The starting design was an antibody Fv directed at a putative antibiotic biosynthesis monooxygenase from Parachlamydiaceae; the target sequence may represent one domain of that protein.

Target: MLTVIAKITARQDQVLATKEVLENLVASTLKEEGCRSYELYESIEEKNVFIFHEEWESKELLDRHLASKHIADFVERSHELLAKPVEIDLLKKV

Starting design: VH: QVQLKESGPGLVAPSQSLSITCTVSGFSITPAIFNWVRQPPEKGLEWLGMIRSSGSTYYNSALKSRLSITKDNSKSQVFLKMNSLQTDDTARYYCAMFELFRGLTYWGQGTLVTVSA VL: NIMMTQSPSSLAVSAGEKVTMSCKSSQSKGKPKPGDSPLAWYQQKPGQSPKLLIYWASVRNSGVPDRFTGSGSGTDFTLTINSVQTEDLAVYYCHQDKGPNTFGGGTKLEIK

The two are predicted to dock like this:
């Protein structure tokens, strides 16, 4: 079991558009082999900040997800939507 | 931790083909994007092409008829093949790994290829 | 097709001086397209491989000193070194991952 935290910071004028793209990403990702959970959160204090909390069965299946078309499509859109690069942490439960 | 190492022929005769292998350790290459970049002696960096995580390739249009980039995920290797070498293809050839949402964060030390009779 | 134009091609400065160098992209006529990578800056010290310095036009890579500042958007980008150190002797390349010739020609910085 592999835990992933991804922090996404939208441009101030792209918050709604970013949220929509991320919600569509949830729908696509939940269909993938090895995706145990894929949850999207909005920051309470920073309205342009979103967090994914993800659980994957293995690193190989996470890697397949990262190579997917819907991730590639998101990467292409991210330059116009995001204020800074996505910040990704791979975690193991202690 | 992550290391890229290019391995090539060193010396190649004109009109022959070049094959270079980039061996990656400390990281899975499956999700990664690799670029090939060359640098002639005392000159700037010239982008040759890339291979995306999917295996899709994109090449420098001036050179694309002579280039082929492939990879083997199971061996953690990325390959550059270049045909019909001429003396102005003499350069140090680098592989570089693009880190998602960042840039070309890891570079090999490069391998010098000299094209001479 | 994107061309990256860097200026100046070389410069020499004394340690402690401020340096500014420019990178311009030929795709200037429109908004960034989906899939375009933001501008990056690379440092290549003599005898070494290039090293990522700045990505996303203005974000410093891990371990890069804060005297290095990237700025700009669209087609016009700037790398600034606020107080040049002797170890900053290098060629600086800009790069935007969009088709052939995606590296600029470089700016050679000499310390004198």
């Amino acid at each position: 079991m592999l835990t992933v935290i991804a922090k996404i910071t939208a441009r101030q004028d792209q918050v709604l558009a970013t949220k929509e793209v991320l919600e569509n990403l949830v729908a696509s990702t939940l269909k993938e082999e090895g995706c145990r959970s894929y949850e999207l959160y909005e920051s309470i204090e920073e309205k342009n900040v979103f967090i994914f909390h993800e659980e994957w069965e293995s690193k190989e299946l996470l890697d397949r997800h990262l190579a997917s078309k819907h991730i590639a499509d998101f990467v292409e859109r991210s330059h116009e939507l995001l204020a800074k690069p996505v910040e990704i942490d791979l975690l193991k439960k202690v | 931790q992550v290391q890229l190492k290019e391995s090539g022929p060193g010396l190649v005769a004109p009109s022959q083909s070049l094959s270079i292998t980039c061996t990656v350790s400390g990281f899975s290459i499956t999700p990664a994007i690799f670029n090939w970049v060359r640098q002639p002696p005392e000159k700037g960096l010239e982008w040759l092409g890339m291979i995306r995580s999917s295996g899709s390739t994109y090449y420098n249009s001036a050179l694309k008829s002579r280039l082929s980039i492939t990879k083997d995920n199971s061996k953690s290797q990325v390959f550059l093949k270049m045909n019909s070498l001429q003396t102005d293809d003499t350069a140090r050839y680098y592989c570089a790994m693009f880190e998602l949402f960042r840039g070309l964060t890891y570079w090999g030390q490069g391998t010098l290829v000299t094209v001479s009779a | 097709n994107i061309m990256m134009t860097q200026s100046p091609s070389s410069l020499a400065v004394s340690a402690g001086e401020k340096v500014t160098m420019s990178c311009k992209s030929s795709q200037s006529k429109g908004k960034p397209k989906p899939g375009d990578s933001p501008l990056a800056w690379y440092q290549q010290k003599p005898g070494q491989s290039p090293k990522l310095l700045i990505y996303w036009a203005s974000v410093r890579n891990s371990g890069v000193p804060d005297r290095f500042t990237g700025s700009g958007s669209g087609t016009d980008f700037t790398l600034t070194i606020n107080s040049v150190q002797t170890e900053d002797l290098a060629v600086y390349y800009c790069h935007q991952d969009k088709g052939p010739n995606t590296f600029g020609g470089g700016t050679k910085l000499e310390i004198k």

All structures and binding effects described here were predicted by computation, and none was measured in the laboratory. Binder residues carry H: for the heavy chain or L: for the light chain, and target residues have no prefix. Numbering runs sequentially along each chain rather than following an antibody scheme.

The Fv lay across a helical surface and the adjoining loop. H:P31 in CDR-H1 rested on D63, and H:S53 in CDR-H2 on A67. From CDR-H3, H:L100 met V75, while H:F101 reached a hydrophobic patch formed by helical F74 and V75, loop residue V86 and strand residue I88. In the light chain, L:P38 in CDR-L1 lay against H79, framework residue L:Y55 against P85, and L:W56 in CDR-L2 against H79, K84 and P85. Each step applied edits to the baseline, the best design up to that point, and was compared with it.

The first step, H:S53A + L:S37T, left predicted binding essentially unchanged. Alanine sat on A67 as serine had, suggesting that this small nonpolar contact did not need a hydroxyl. Position L:37 in CDR-L1 made no lasting contact as either serine or threonine. The baseline was retained.

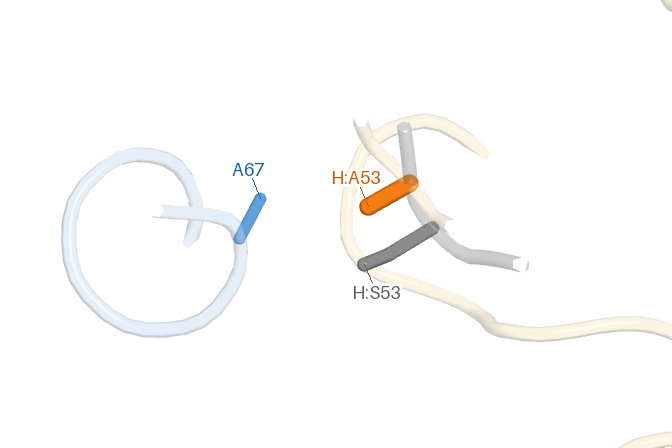
H:S53A beside target A67, with the old side chain in gray, the new one in orange and target residues in blue. Throughout, dashed lines are the polar contacts of just the one model drawn; the description keeps to bonds found in a majority of the models.

With H:T30S + H:P31T + H:S53A, predicted affinity again stayed about level. H:T31 added R64 and A67 to proline's contact with D63, and H:L100 picked up L66. However, H:S30 lost threonine's faint contact with A67, and H:A53 only grazed that residue. Contacts had been redistributed without evident benefit, and the edits were dropped.

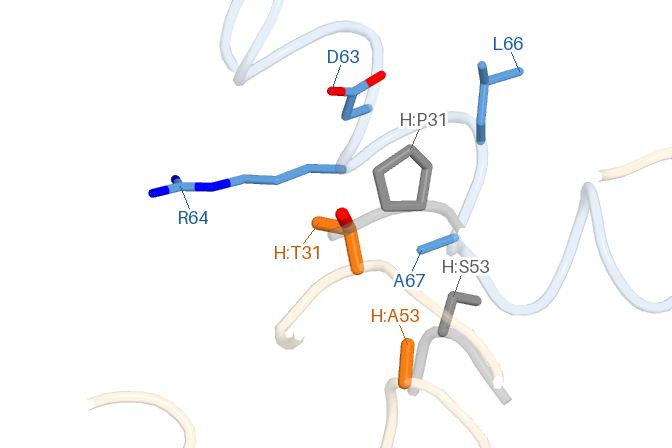
H:P31T and H:S53A with target D63, R64, L66 and A67.

The third step, H:S28T + H:F101L + L:S37T, was expected to give a weaker binder. Leucine at H:101 reached V75 and S78 but gave up F74, V86 and I88. The pose shifted, separating H:S53 from A67 and bringing CDR-H1 against K59, I88 and L90, with a backbone hydrogen bond from H:T28 to K59. L:T37 remained out of contact. Plausibly, leucine could not cover the hydrophobic patch as the broad aromatic ring had.

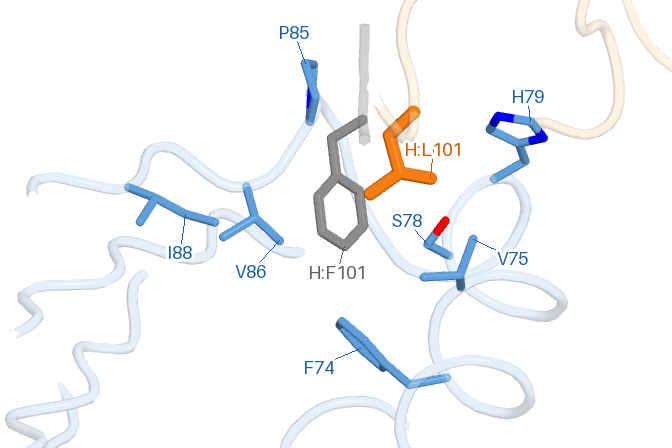
H:F101L with target F74, V75, S78, H79, P85, V86 and I88.

Predicted binding was improved by H:S53A + H:S54D in CDR-H2, and this design became the baseline. H:A53 kept the A67 contact, H:D54 brushed A67 where serine had made no steady contact, and H:L100 gained L66. H:S53A had appeared in two neutral steps, which hinted at a role for the aspartate, but H:S54D was never tested alone and these modest contacts did not explain the gain.

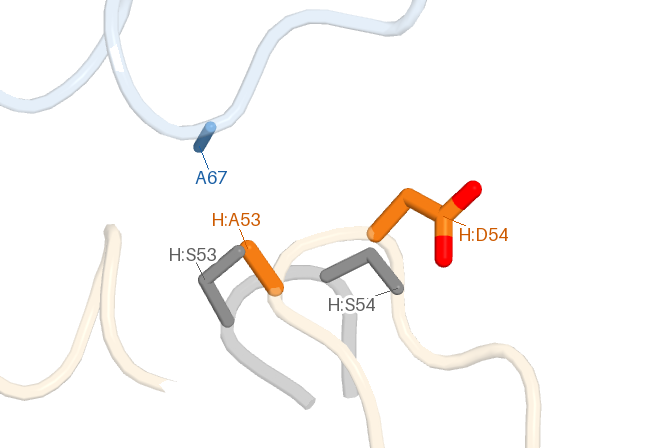
H:S53A and H:S54D beside target A67.

H:S28L + H:T30R made no appreciable difference to predicted affinity and was not kept. Both positions lay at the CDR-H1 rim. Leucine lost serine's marginal contact with D63, while arginine traded a glancing contact with A67 for one with D63, forming no salt bridge despite the opposite charges. Elsewhere, L:W56 lost contact with L82.

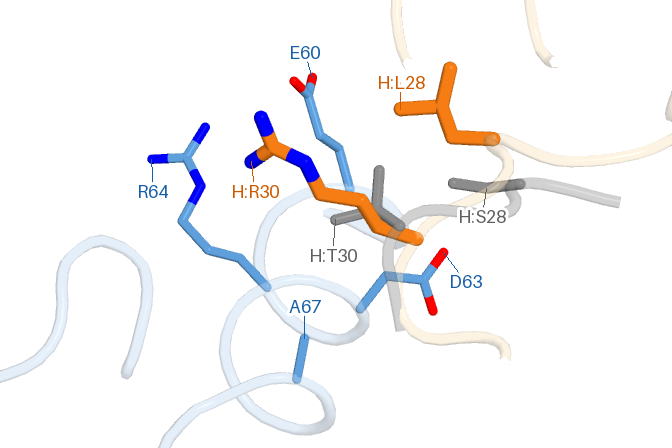
H:T30R and H:S28L with target E60, D63, R64 and A67.

In the sixth step, L:S37N + L:P38A + L:V59Y, predicted binding was much stronger. L:N37 formed a hydrogen bond to H79, which serine had not engaged, and L:A38 preserved proline's contact with the same histidine. In CDR-L2, L:Y59 covered both K84 and P85, whereas valine had met only P85. An amide suits a histidine partner, and an aromatic face can lie along a proline ring and the aliphatic part of lysine. The individual contributions could not be separated, and all three edits entered the baseline.

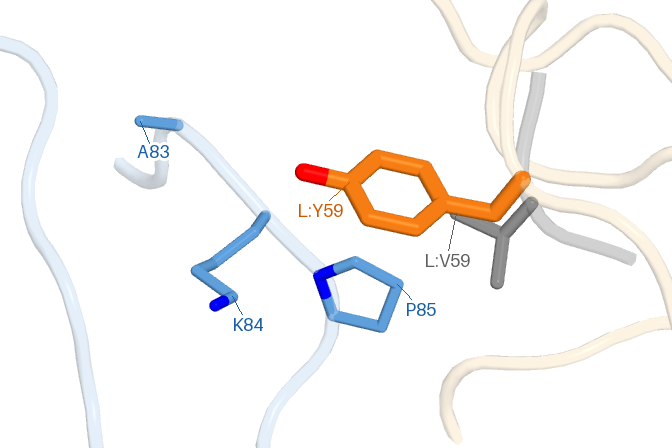
L:V59Y with target A83, K84 and P85.

Predicted affinity was lower for L:P34Y + L:Y55R. The new tyrosine in CDR-L1 skimmed E76, H79 and E80, where proline had been out of contact. L:R55 still met P85, but offered a flexible, charged chain in place of a ring, probably a poorer match for proline. The heavy chain also rearranged: H:F101 exchanged F74 and S78 for L66 and I71, and H:D54 reached A72.

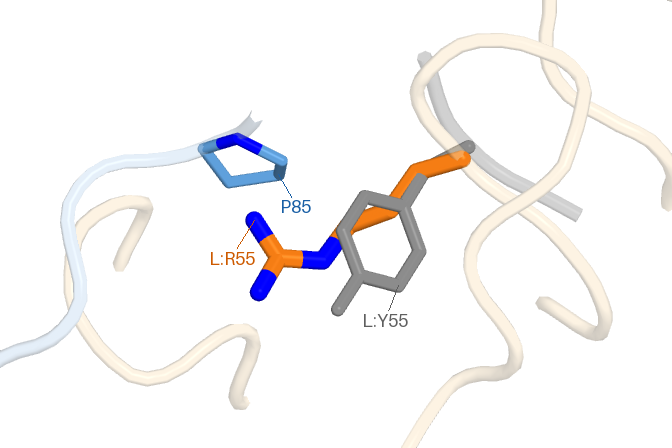
L:Y55R beside target P85.

L:G35D + L:Y59K sharply reduced predicted binding. No reliable bound arrangement emerged, so the new contacts could not be assessed. Previously, L:G35 had lain at the edge of H79 and L:Y59 across K84 and P85. Lysine may have replaced aromatic packing with repulsion from K84, and aspartate may have restricted a loop conformation that glycine allowed.

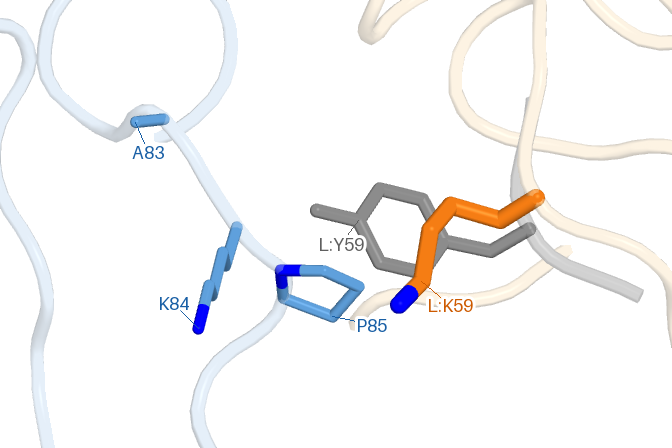
L:Y59K with target A83, K84 and P85.

The ninth step, H:F101L + L:N37I + L:Y59N, was expected to produce a far weaker binder, and its placement on the target was likewise uncertain. It removed the ring on the hydrophobic patch, the amide bonded to H79 and the ring over K84 and P85. Isoleucine cannot make that side-chain hydrogen bond, and the other replacements offered less nonpolar surface, so any of the three could have contributed.

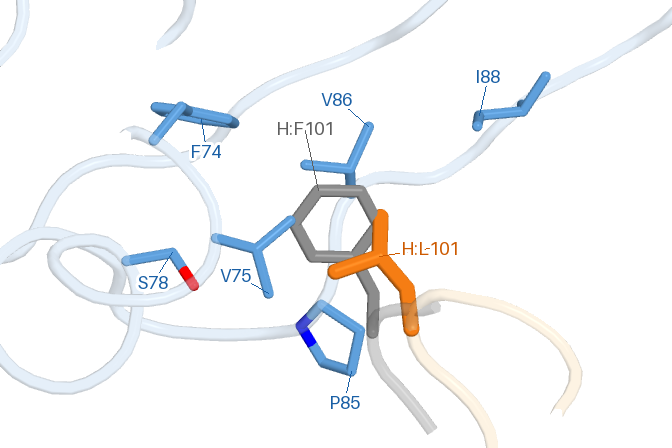
H:F101L with target F74, V75, S78, V86 and I88, together with P85.

For H:F101M + L:A38Y, predicted affinity was also far lower, and the complex could not be modelled with confidence. Methionine is hydrophobic but lacks the flat, rigid face that had spanned F74, V75, S78, V86 and I88. Tyrosine at L:38 may also have crowded H79, against which the compact alanine and proline had both fitted.

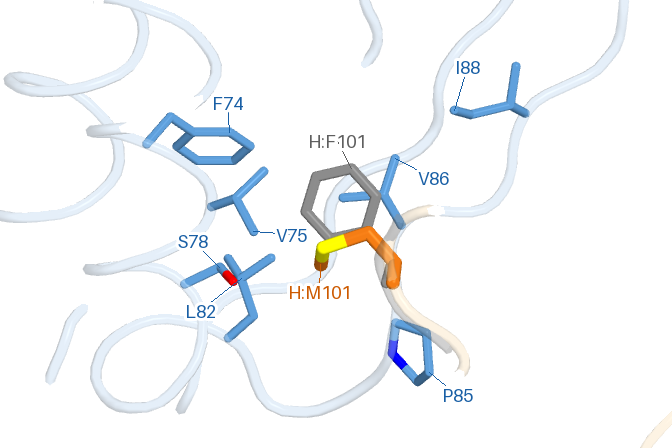
H:F101M with target F74, V75, S78, L82, P85, V86 and I88.

Predicted binding was much weaker with H:P31W + H:F101I. Tryptophan spread over E60, D63, R64 and A67 but lost the L66 contact that proline made in the baseline, and H:A53 left A67. H:I101 retained only tenuous contacts with P85 and V86. The branched side chain apparently failed to fill the hydrophobic patch, and added bulk on the largely charged rim did not compensate.

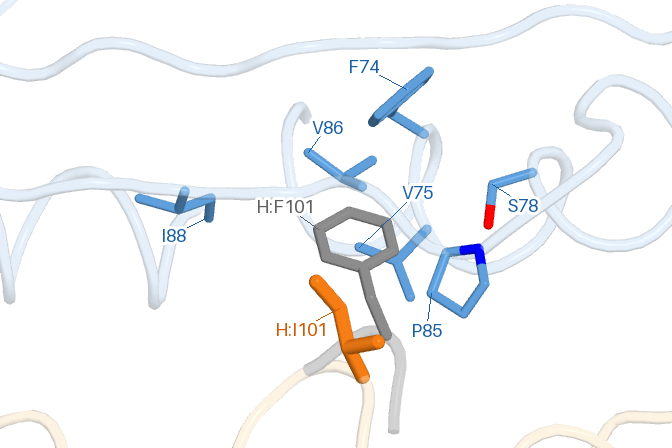
H:F101I with target F74, V75, S78, P85, V86 and I88.

The twelfth step, H:L100Y + L:D36A, greatly reduced predicted binding. H:Y100 kept V75 and added both packing on L66 and a hydrogen bond to its backbone. Alanine removed the slight contact between L:D36 and R11, while L:N37 exchanged its side-chain bond with H79 for backbone-mediated bonds and packing. The contacts did not readily explain so large a loss, although removing a negative charge near R11 may have mattered.

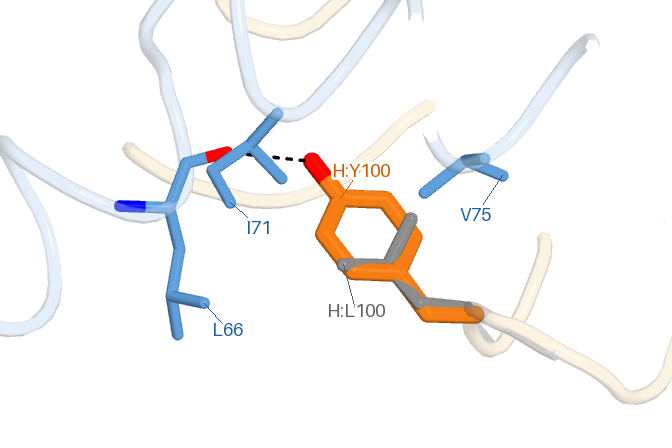
H:L100Y with target L66, I71 and V75.

H:P31H + L:G35N was also expected to be a much weaker binder. Histidine hydrogen-bonded to E60 and lay against D63, R64 and A67, leaving L66. L:N35 only grazed H79, as glycine had, along with E80. Meanwhile H:A53 lost A67, H:F101 lost S78, and the bond from L:N37 to H79 disappeared. A local gain at the rim seemed to come with poorer seating across the interface.

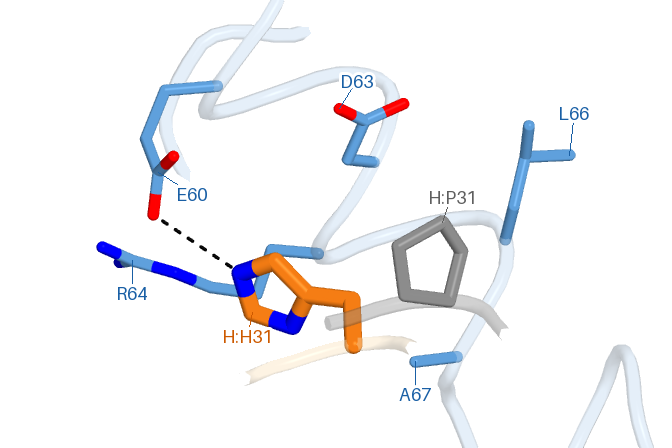
H:P31H with target E60, D63, R64, L66 and A67.

Under H:P31T + L:P34N + L:N37P, predicted affinity fell steeply. H:T31 met D63, R64 and A67 rather than D63 and L66, and L:N34 made a faint new contact with H79. L:P37, lacking a hydrogen-bond donor, no longer engaged the target. H:A53 also left A67, and both H:F101 and L:W56 left S78. Since H:P31T had been tolerated in the second step, the CDR-L1 edits were the likelier cause, though the baseline had changed in between.

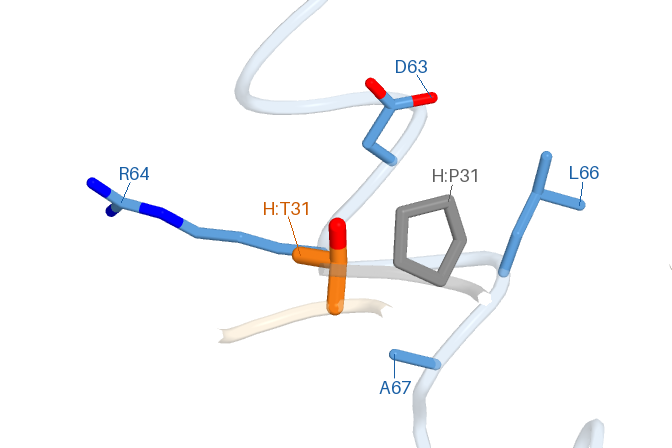
H:P31T with target D63, R64, L66 and A67.

The fifteenth step, H:A53L + H:L100S, gave weaker predicted binding. Leucine at H:53 reached only A67, just as alanine had. Serine at H:100 lost V75, presumably being too short and polar to cover it. A new backbone hydrogen bond from H:S28 to K59 did not make up the difference.

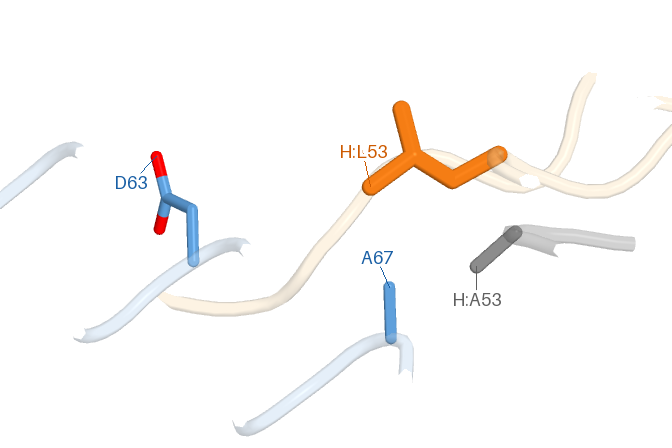
H:A53L with target D63 and A67.

Predicted binding was greatly reduced by H:S28N + H:L100V. Asparagine gave up the hydrogen bond that H:S28 made with D63 in this baseline and merely brushed E60. Valine, one carbon shorter than leucine, barely reached V75 and L66. Although L:K98 gained H79, L:N37 lost its bond there, H:P31 lost L66 and H:F101 lost S78, suggesting a broadly loosened fit.

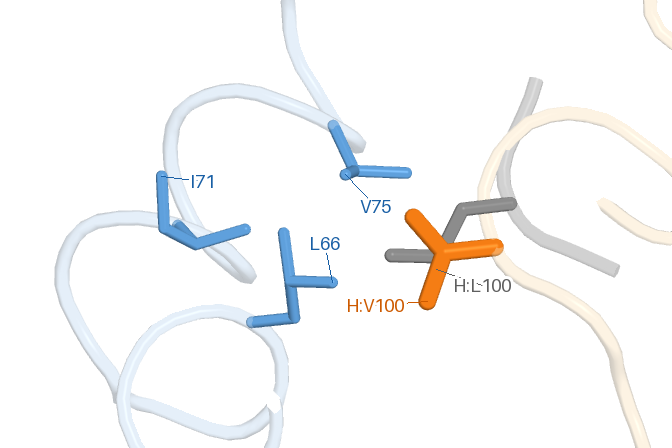
H:L100V with target L66, I71 and V75.

With H:L100V + H:F101Y, predicted affinity was again much lower. H:V100 rested on L66 instead of V75. H:Y101 preserved phenylalanine's contacts apart from S78, but brought a hydroxyl to a largely nonpolar patch. H:P31 moved from L66 to R64, L:K98 reached E76, and L:N37 again lost its bond to H79. Because valine was shared with the preceding step, the loss could not be assigned to tyrosine.

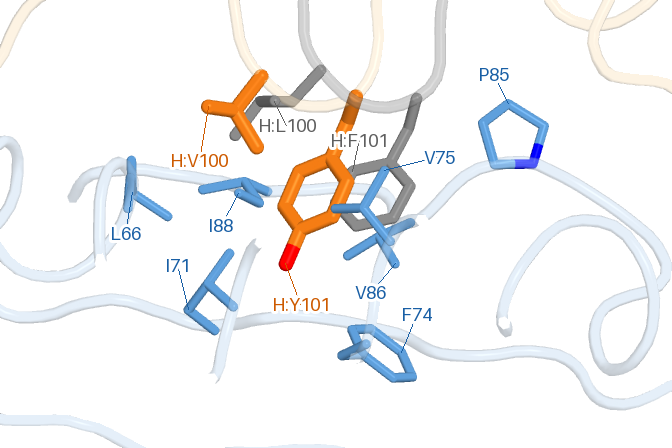
H:F101Y and H:L100V with target L66, I71, F74, V75, P85, V86 and I88.

H:S56K + L:K31N was expected to give a stronger binder and became the baseline. Neither position, in CDR-H2 and CDR-L1 respectively, made steady contact with the target before or after editing. Nearby, however, H:R52 gained packing on A72 and a salt bridge with D73, and H:D54 settled against K69. The effect was presumably indirect, through loop conformation or charge distribution, and could not be attributed to either edit alone.

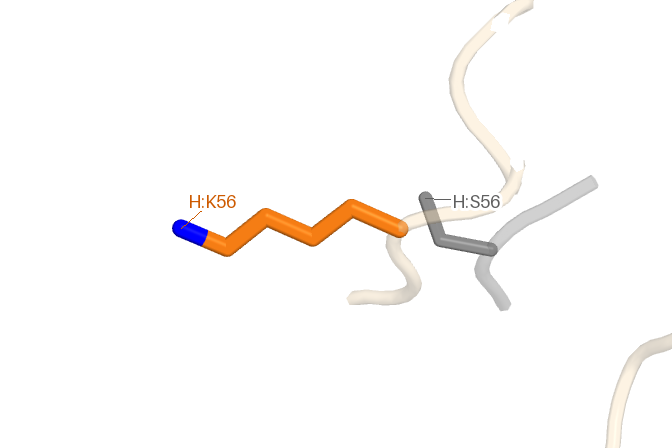
H:S56K, with no target residue close enough to be drawn.

This last design was the best overall, with much higher predicted affinity than the start and a confidently modelled interface. It carried H:S53A + H:S54D + H:S56K + L:K31N + L:S37N + L:P38A + L:V59Y.

Final design: VH: QVQLKESGPGLVAPSQSLSITCTVSGFSITPAIFNWVRQPPEKGLEWLGMIRADGKTYYNSALKSRLSITKDNSKSQVFLKMNSLQTDDTARYYCAMFELFRGLTYWGQGTLVTVSA VL: NIMMTQSPSSLAVSAGEKVTMSCKSSQSKGNPKPGDNALAWYQQKPGQSPKLLIYWASYRNSGVPDRFTGSGSGTDFTLTINSVQTEDLAVYYCHQDKGPNTFGGGTKLEIK

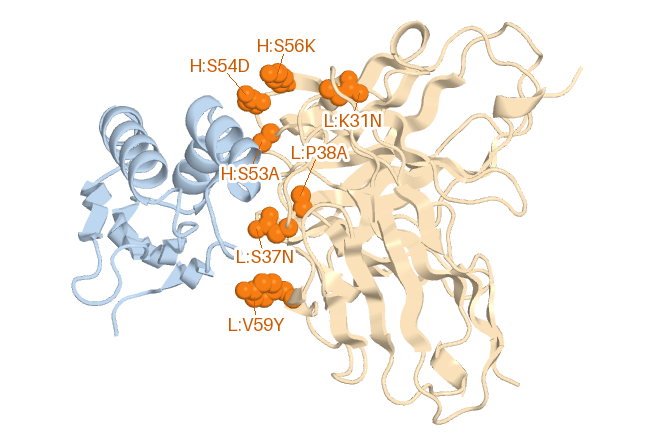
The whole final complex, with the target in pale blue, the binder in pale orange and side chains that differ from the start as orange spheres.

Taken together, the predictions favored a hydrophobic center with phenylalanine at H:101, spanning F74, V75, S78, P85, V86 and I88, and leucine at H:100 on V75. They also favored aromatic side chains at L:55, L:56 and L:59 around P85, with L:W56 extending to S78 and H79. Beside these, the preferred design placed a small residue at L:38 and an amide at L:37, which hydrogen-bonded to R11, H79 and the backbone of L82. Complementary polar groups completed the rim: L:D36 paired with R11, L:D97 with H79, H:R52 with D73 and E76, and H:Y58 with E76, while H:D54 lay against K69. Compact H:P31 and H:A53 sufficed on the helix bearing D63, L66 and A67.

The predictions disfavored designs that replaced H:F101 or H:L100, even conservatively, removed the rings at L:55 or L:59, put a nonpolar residue at L:36 or L:37, substituted L:G35, or added bulky rings at H:31 or L:38. Because edits were always tested in combination, these remained tendencies rather than isolated effects. Extra contacts at the rim were not enough when the central packing or the hydrogen bond to H79 was lost.